# Side-chain replacements in a minibinder for LmbU

The target is LmbU from Nonomuraea rubra, possibly a single domain of it: MSIEAWKKVGQQIWRISDSSTWWLGDWLVYGQRRFPDRYQRAIEETSLDYQTLRNYAWVARKFSPGRRRASLSLQHHAEVAALPEPLQDEWLDRAQELGWSRNRLRAHIRETAERQLAELAAEVQVRIEISAEQRTRWESAAGRARHDLGDWIVAMLNRAAVQCHAD

The starting design is a 64-residue minibinder: SFNPRRSREKMQMAIDERRRMARLARQLRGYGYRVTLVTTAEITTDADGRLILTITFRGSAVKQ

All structures here, and the effect of every sequence change, are inferred by computation rather than measured.

## The binder helix near target Trp138

The first variant carries R20Q. Arg20, in the binder's helix, lies against the target's Arg137, bringing like charges together. With R20Q, the binder's predicted hold on the target tightens, and this becomes the best design so far. Gln20 forms a hydrogen bond to target Trp138. An uncharged polar side chain probably suits this spot because it relieves the repulsion from Arg137.

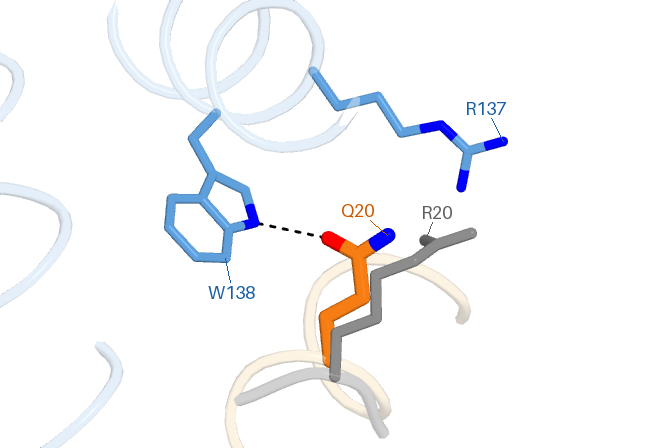
R20Q beside target Arg137 and Trp138, with the old side chain in gray, the new one in orange and the target's residues in blue. Here and below, any dashes link polar atoms that lie close in one sampled model; only those that persist from model to model count as bonds in the text.

M21R replaces the next helix residue, a methionine nestled among target Trp138, Trp152, Met156 and Leu157. Predicted binding is lower, so Met21 stays. Arg21 reaches target Met156 and Ala160 but leaves both tryptophans and comes close to Arg159. Trading a hydrophobic fit for a repulsive charge is the likely cost.

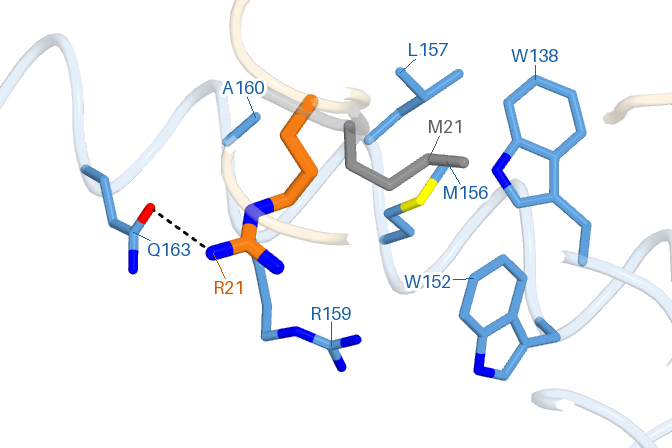
M21R among target Trp138, Trp152, Met156, Leu157 and Arg159.

## The binder strands and the helix's amino-terminal region

T36F and I55L arrive together. Thr36, in the binder's first strand, has no lasting contact with the target, while Ile55, in the second, pairs its backbone with target Val126 and touches Leu157. The combination appears neutral in the predictions and is not kept. Phe36 reaches target Ala161, and Leu55 does what isoleucine did, as is reasonable for so similar a side chain.

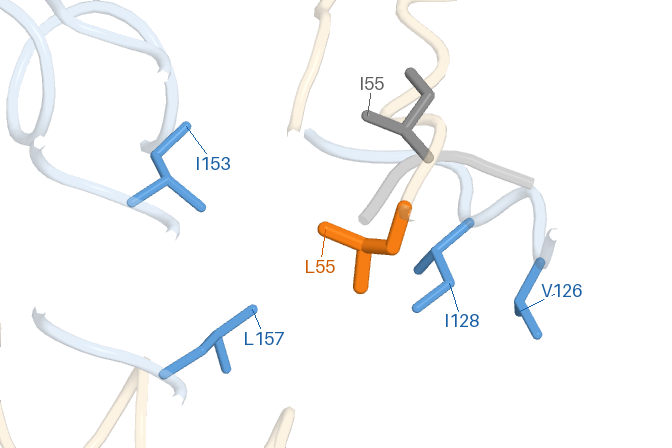
I55L near target Val126, Ile128, Ile153 and Leu157.

The next variant combines K10N and R18A in the helix. Lys10 makes no consistent contact, and Arg18 only grazes target Met156. The modelled complex is probably tighter than the best design so far, and both replacements are carried forward. The binder also settles into a different position. Asn10 now rests on target Ile128, Ala18 on Leu157, and the binder's Phe2 on Glu129, Ile130 and Ser131. Binder Gln20 loses its bond to Trp138, and Glu17 its salt bridge to target Arg144. Shedding long, charged side chains may let the helix lie against this hydrophobic surface, though neither replacement can be credited separately.

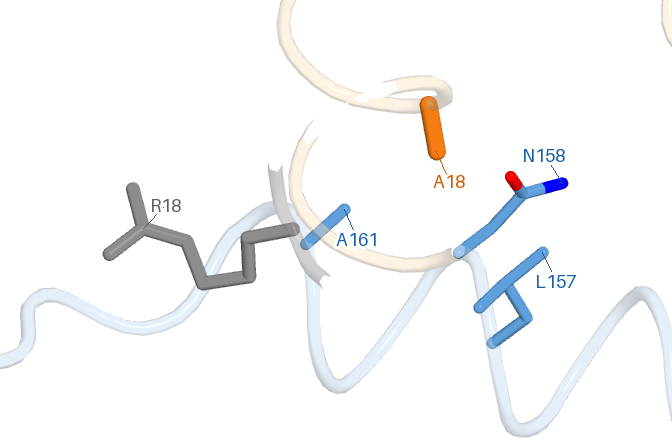
R18A near target Leu157, Asn158 and Ala161, with the old binder laid onto the new pose.

E9R reverses the charge of a helix residue that has no regular partner on the target. The predicted hold is unchanged, and Glu9 remains. Arg9 finds no partner either, which probably explains the indifference.

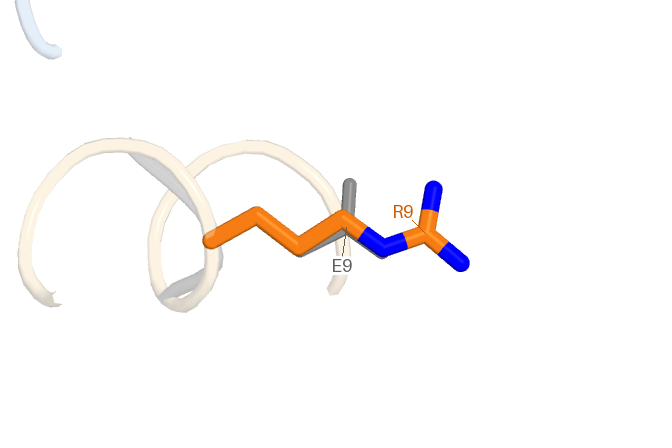
E9R, with no target residue close enough to be drawn.

F2Y, S7L and E17L form one variant. Phe2, in the loop before the helix, covers target Glu129, Ile130 and Ser131; Ser7 hydrogen-bonds to the backbone of Glu129; and Glu17 touches target Val124. Computed binding is steady, and none is adopted. Tyr2 keeps Ile130 and Ser131, Leu7 exchanges the hydrogen bond for contact with target Gln134, and Leu17 still meets Val124. Small gains and losses may cancel.

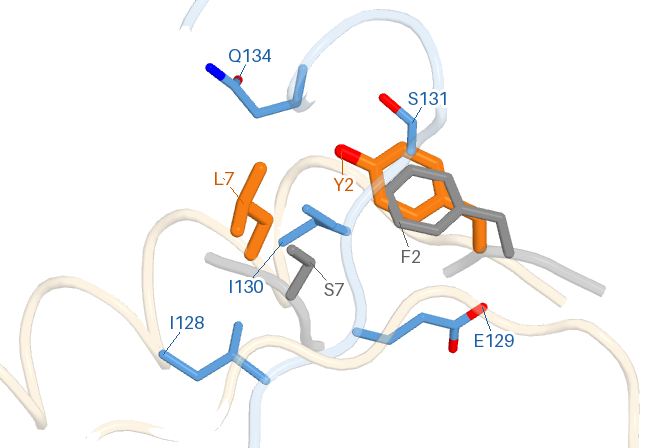
F2Y and S7L beside target Glu129, Ile130, Ser131 and Gln134.

R29E reverses another charge in the helix, where Arg29 no longer engages the target. The replacement is predicted to be neutral and is set aside. Glu29 stays clear of the target too, so its charge presumably matters little here.

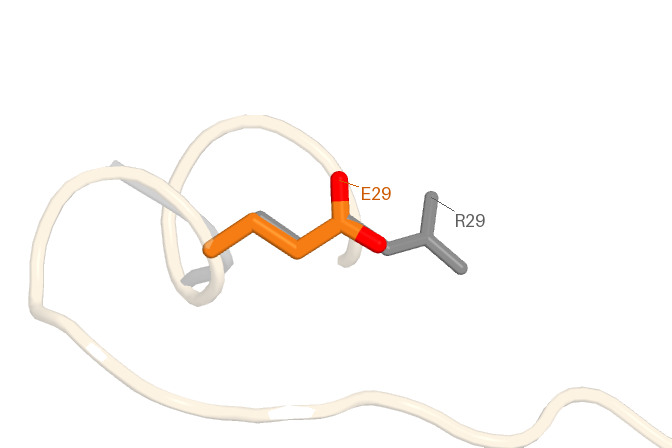
R29E, with no target residue near enough to appear.

## The binder strands against target residues 126 to 157

T39L, I52W and I55S alter both strands. Thr39 touches target Val154, Ile52 lies across Arg127 and Glu129, and Ile55 pairs with Val126 while contacting Leu157. In the model, the variant is probably indistinguishable from the best design so far, which stands. Leu39 extends to target Leu157, and Trp52 adds Ile128. Ser55 gives up Leu157 but keeps the backbone pairing and adds a hydrogen bond to the backbone of Val126. Pairing survives with both leucine and serine at position 55, suggesting some freedom of side chain, although other replacements accompany each.

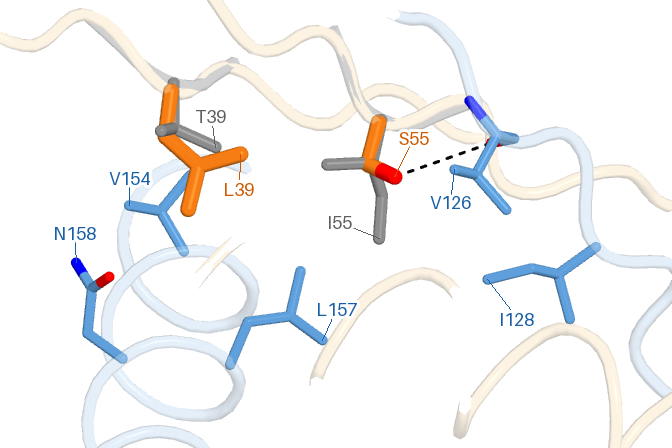
I55S and T39L near target Val126, Ile128, Val154 and Leu157.

V38K puts a charge in the first strand, where Val38 makes no stable contact in the present pose. The binder's hold is computed to be unchanged, and valine stays. Lys38 also remains out of contact, so the interface probably has little to gain or lose from it.

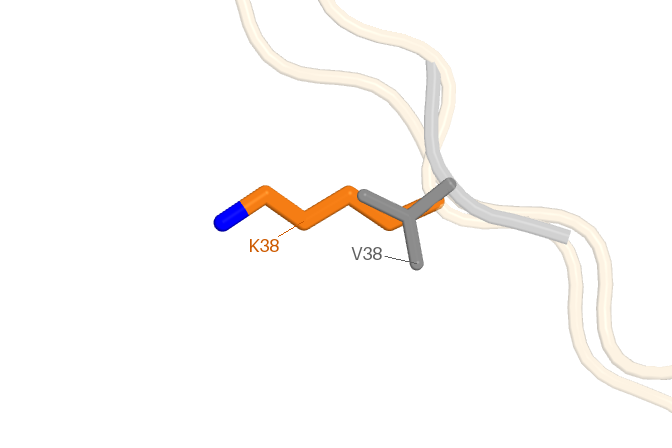
V38K, with no target residue within drawing distance.

I43W enlarges a first-strand residue that sits among target Ile130, Arg135 and Ile153. Predicted binding holds steady, and Ile43 is retained. Trp43 keeps those neighbors and also reaches target Trp138 and Leu149, while binder Leu51 loses touch with Ile130 and Leu53 with Ile128. The site seems to have room for a large ring, but the rearrangement around it may offset the added contact.

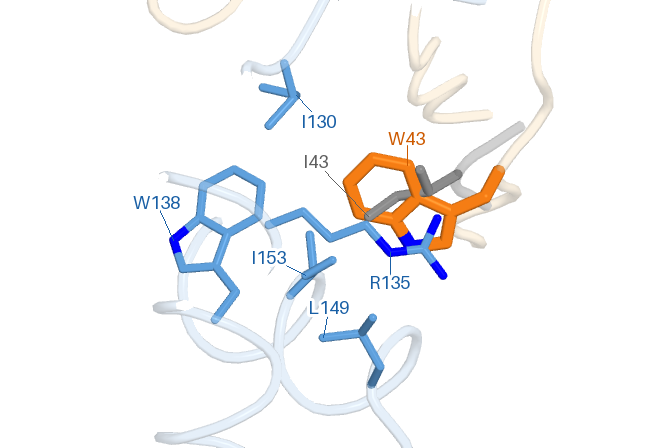
I43W among target Ile130, Arg135, Trp138, Leu149 and Ile153.

## Around the target strand and the helix that follows Gly150

M11F changes a helix residue resting on target Ile128 and Trp138. The calculation suggests a neutral effect, so Met11 stays. Phe11 keeps Ile128 and swaps Trp138 for target Met156 and Leu157. One hydrophobic arrangement apparently serves as well as the other.

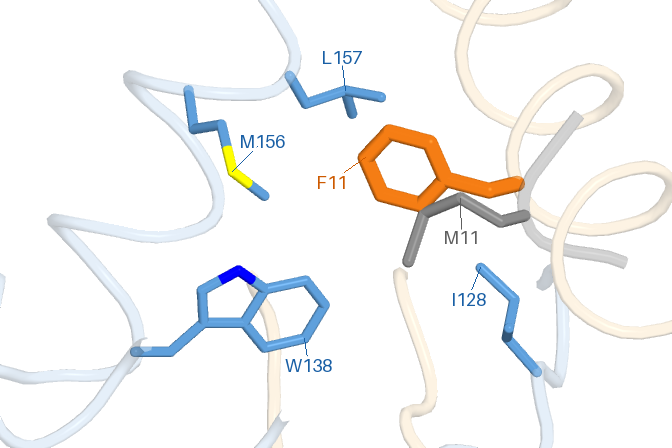
M11F among target Ile128, Trp138, Met156 and Leu157.

L51V shortens a second-strand residue that pairs its backbone with target Ile130 and touches Ile130, Ala132 and Arg135. The modelled binding is probably no different from that of the best design so far, and leucine is kept. Val51 loses Ala132 but preserves the rest, including the backbone pairing, which may be what counts most here.

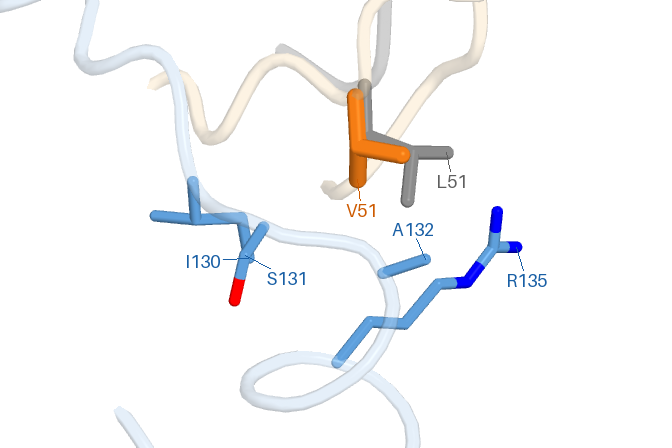
L51V beside target Ile130, Ser131, Ala132 and Arg135.

R19E replaces a helix arginine that hydrogen-bonds to the backbone of target Ala160, Ala161 and Gln163. With R19E, the predicted hold is unchanged, and Arg19 remains. Glu19 loses those bonds and merely brushes target Ala161, Cys164 and His165. The contacts do not explain why this loss costs nothing.

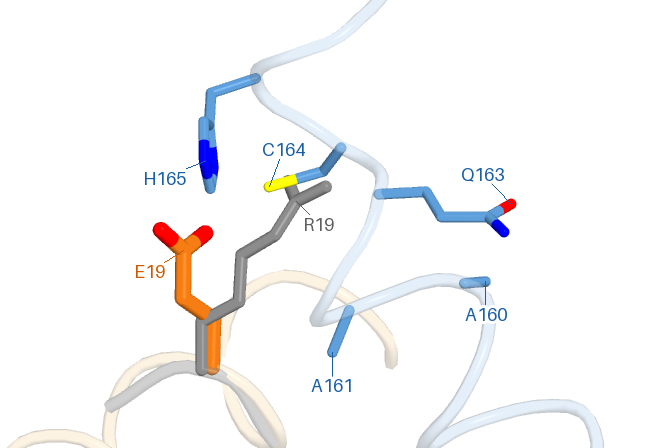
R19E near target Ala160, Ala161, Gln163, Cys164 and His165.

R58K alters a second-strand arginine that forms a salt bridge with target Glu123. Binding is expected to be steady, and the replacement is not taken up. Lys58 still touches Glu123, though without the bridge. Keeping a positive charge nearby may suffice, or the bridge may contribute little.

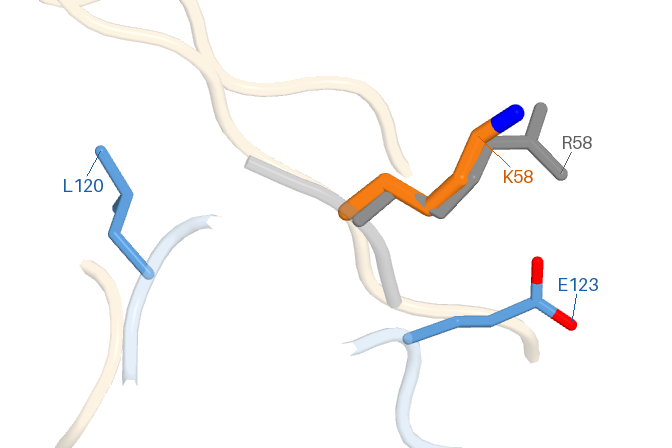
R58K beside target Leu120 and Glu123.

N10D places a negative charge where the helix's Asn10 rests on target Ile128. It appears neutral in the model, and Asn10 stays. Asp10 makes the same contact, probably because it has nearly the same size and shape.

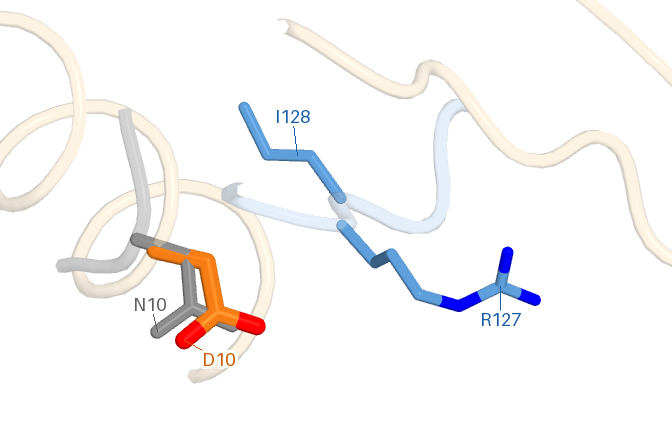
N10D next to target Arg127 and Ile128.

L51Q brings a polar side chain to the place where binder Leu51 meets target Ile130, Ala132 and Arg135. The prediction is probably indistinguishable from that for the best design so far, which keeps Leu51. Gln51 retains the backbone pairing and contact with Ile130, and forms a hydrogen bond to Arg135. As with valine, the intact pairing may account for the tolerance.

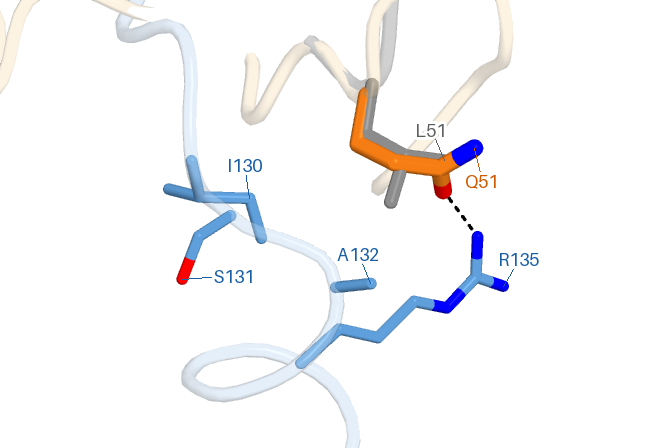
L51Q beside target Ile130, Ala132 and Arg135.

## The binder helix along target residues 116 to 126

A14E, Q27R and L28P all fall in the helix. Ala14 sits against target Val126, Gln27 hydrogen-bonds to Gln116, and Leu28 fits among Gln116, Leu117 and Leu120. With these replacements, the predicted hold loosens greatly, and all are discarded. The binder moves to another part of the target, and its Phe2 leaves Glu129, Ile130 and Ser131. Glu14 has no lasting contact, Arg27 forms a salt bridge with target Glu79, and Pro28 makes a backbone hydrogen bond to Arg110. Proline tends to disrupt helices, and glutamate is a poor match for a close hydrophobic contact. Either could dislodge the helix, but the variant does not single out a cause.

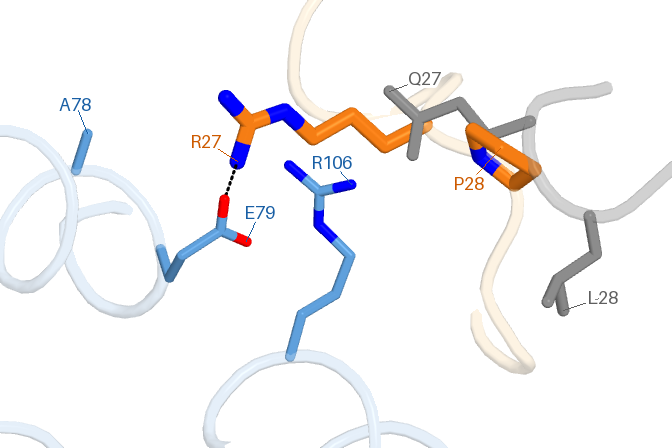
L28P and Q27R near target Ala78, Glu79 and Arg106, with the old binder laid onto the new pose.

E9R, Q20R and R29E are combined in the helix. Glu9 and Arg29 have no consistent contacts, while Gln20 now hydrogen-bonds to target Glu119. Predicted binding is higher, and all three replacements are kept. Arg9 and Glu29 remain out of contact, Arg20 lightly brushes Glu119 and Val124, and binder Tyr31 gains contact with target Thr112.

Position 20 thus returns to its starting residue in new surroundings. It once faced the positive Arg137 and now lies near the negative Glu119, which could explain why arginine is acceptable again. E9R and R29E were each neutral alone, but Q20R is not tested by itself and forms no salt bridge, so the source of the gain remains uncertain.

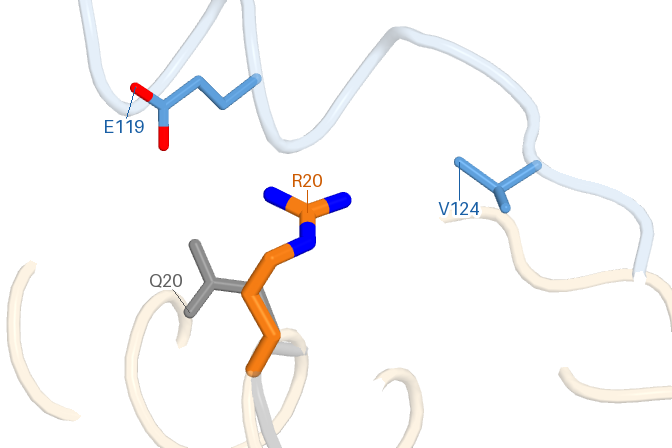
Q20R near target Glu119 and Val124.

## The whole interface

This last variant is the best design overall: SFNPRRSRRNMQMAIDEARRMARLARQLEGYGYRVTLVTTAEITTDADGRLILTITFRGSAVKQ

It differs from the start by E9R, K10N, R18A and R29E. Its predicted binding is far better, and its interface is modelled with confidence.

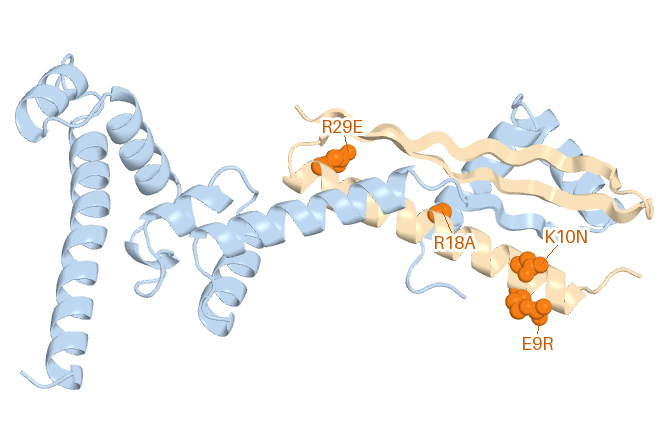
The final complex, with the target in pale blue, the binder in pale orange and the side chains that differ from the start as orange spheres.

The predictions favor a binder that pairs a strand with the target's own. Binder Leu51, Leu53, Ile55 and Phe57 form backbone hydrogen bonds with target Ile130, Ile128, Val126 and Val124, respectively. Position 51 accepts leucine, valine or glutamine, and position 55 also seems adaptable.

Beside this strand, the modelled interface is largely hydrophobic. Methionine or phenylalanine at binder position 11 covers target Ile128, and isoleucine or tryptophan at 43 meets Ile130 and Ile153. Small residues appear to suit positions 14 and 18, against Val126 and Leu157, and a short polar one suits position 10. An aromatic ring at position 2 covers Ile130 and Ser131. Farther along the helix, binder Leu24 and Leu28 meet target Leu120, and Tyr31 sits among Leu83, Leu87, Trp91 and Ile109, although none of these three is tested alone.

The predictions argue against putting a positive residue next to target Arg137 or Arg159, especially at the expense of hydrophobic contact, and against the combination of proline and new charges on the helix's contact face. Extra bulk and single charge changes away from the target bring no clear predicted gain. The charge favored at position 20 seems to depend on which target residue it faces, so it is worth reconsidering whenever the binder moves.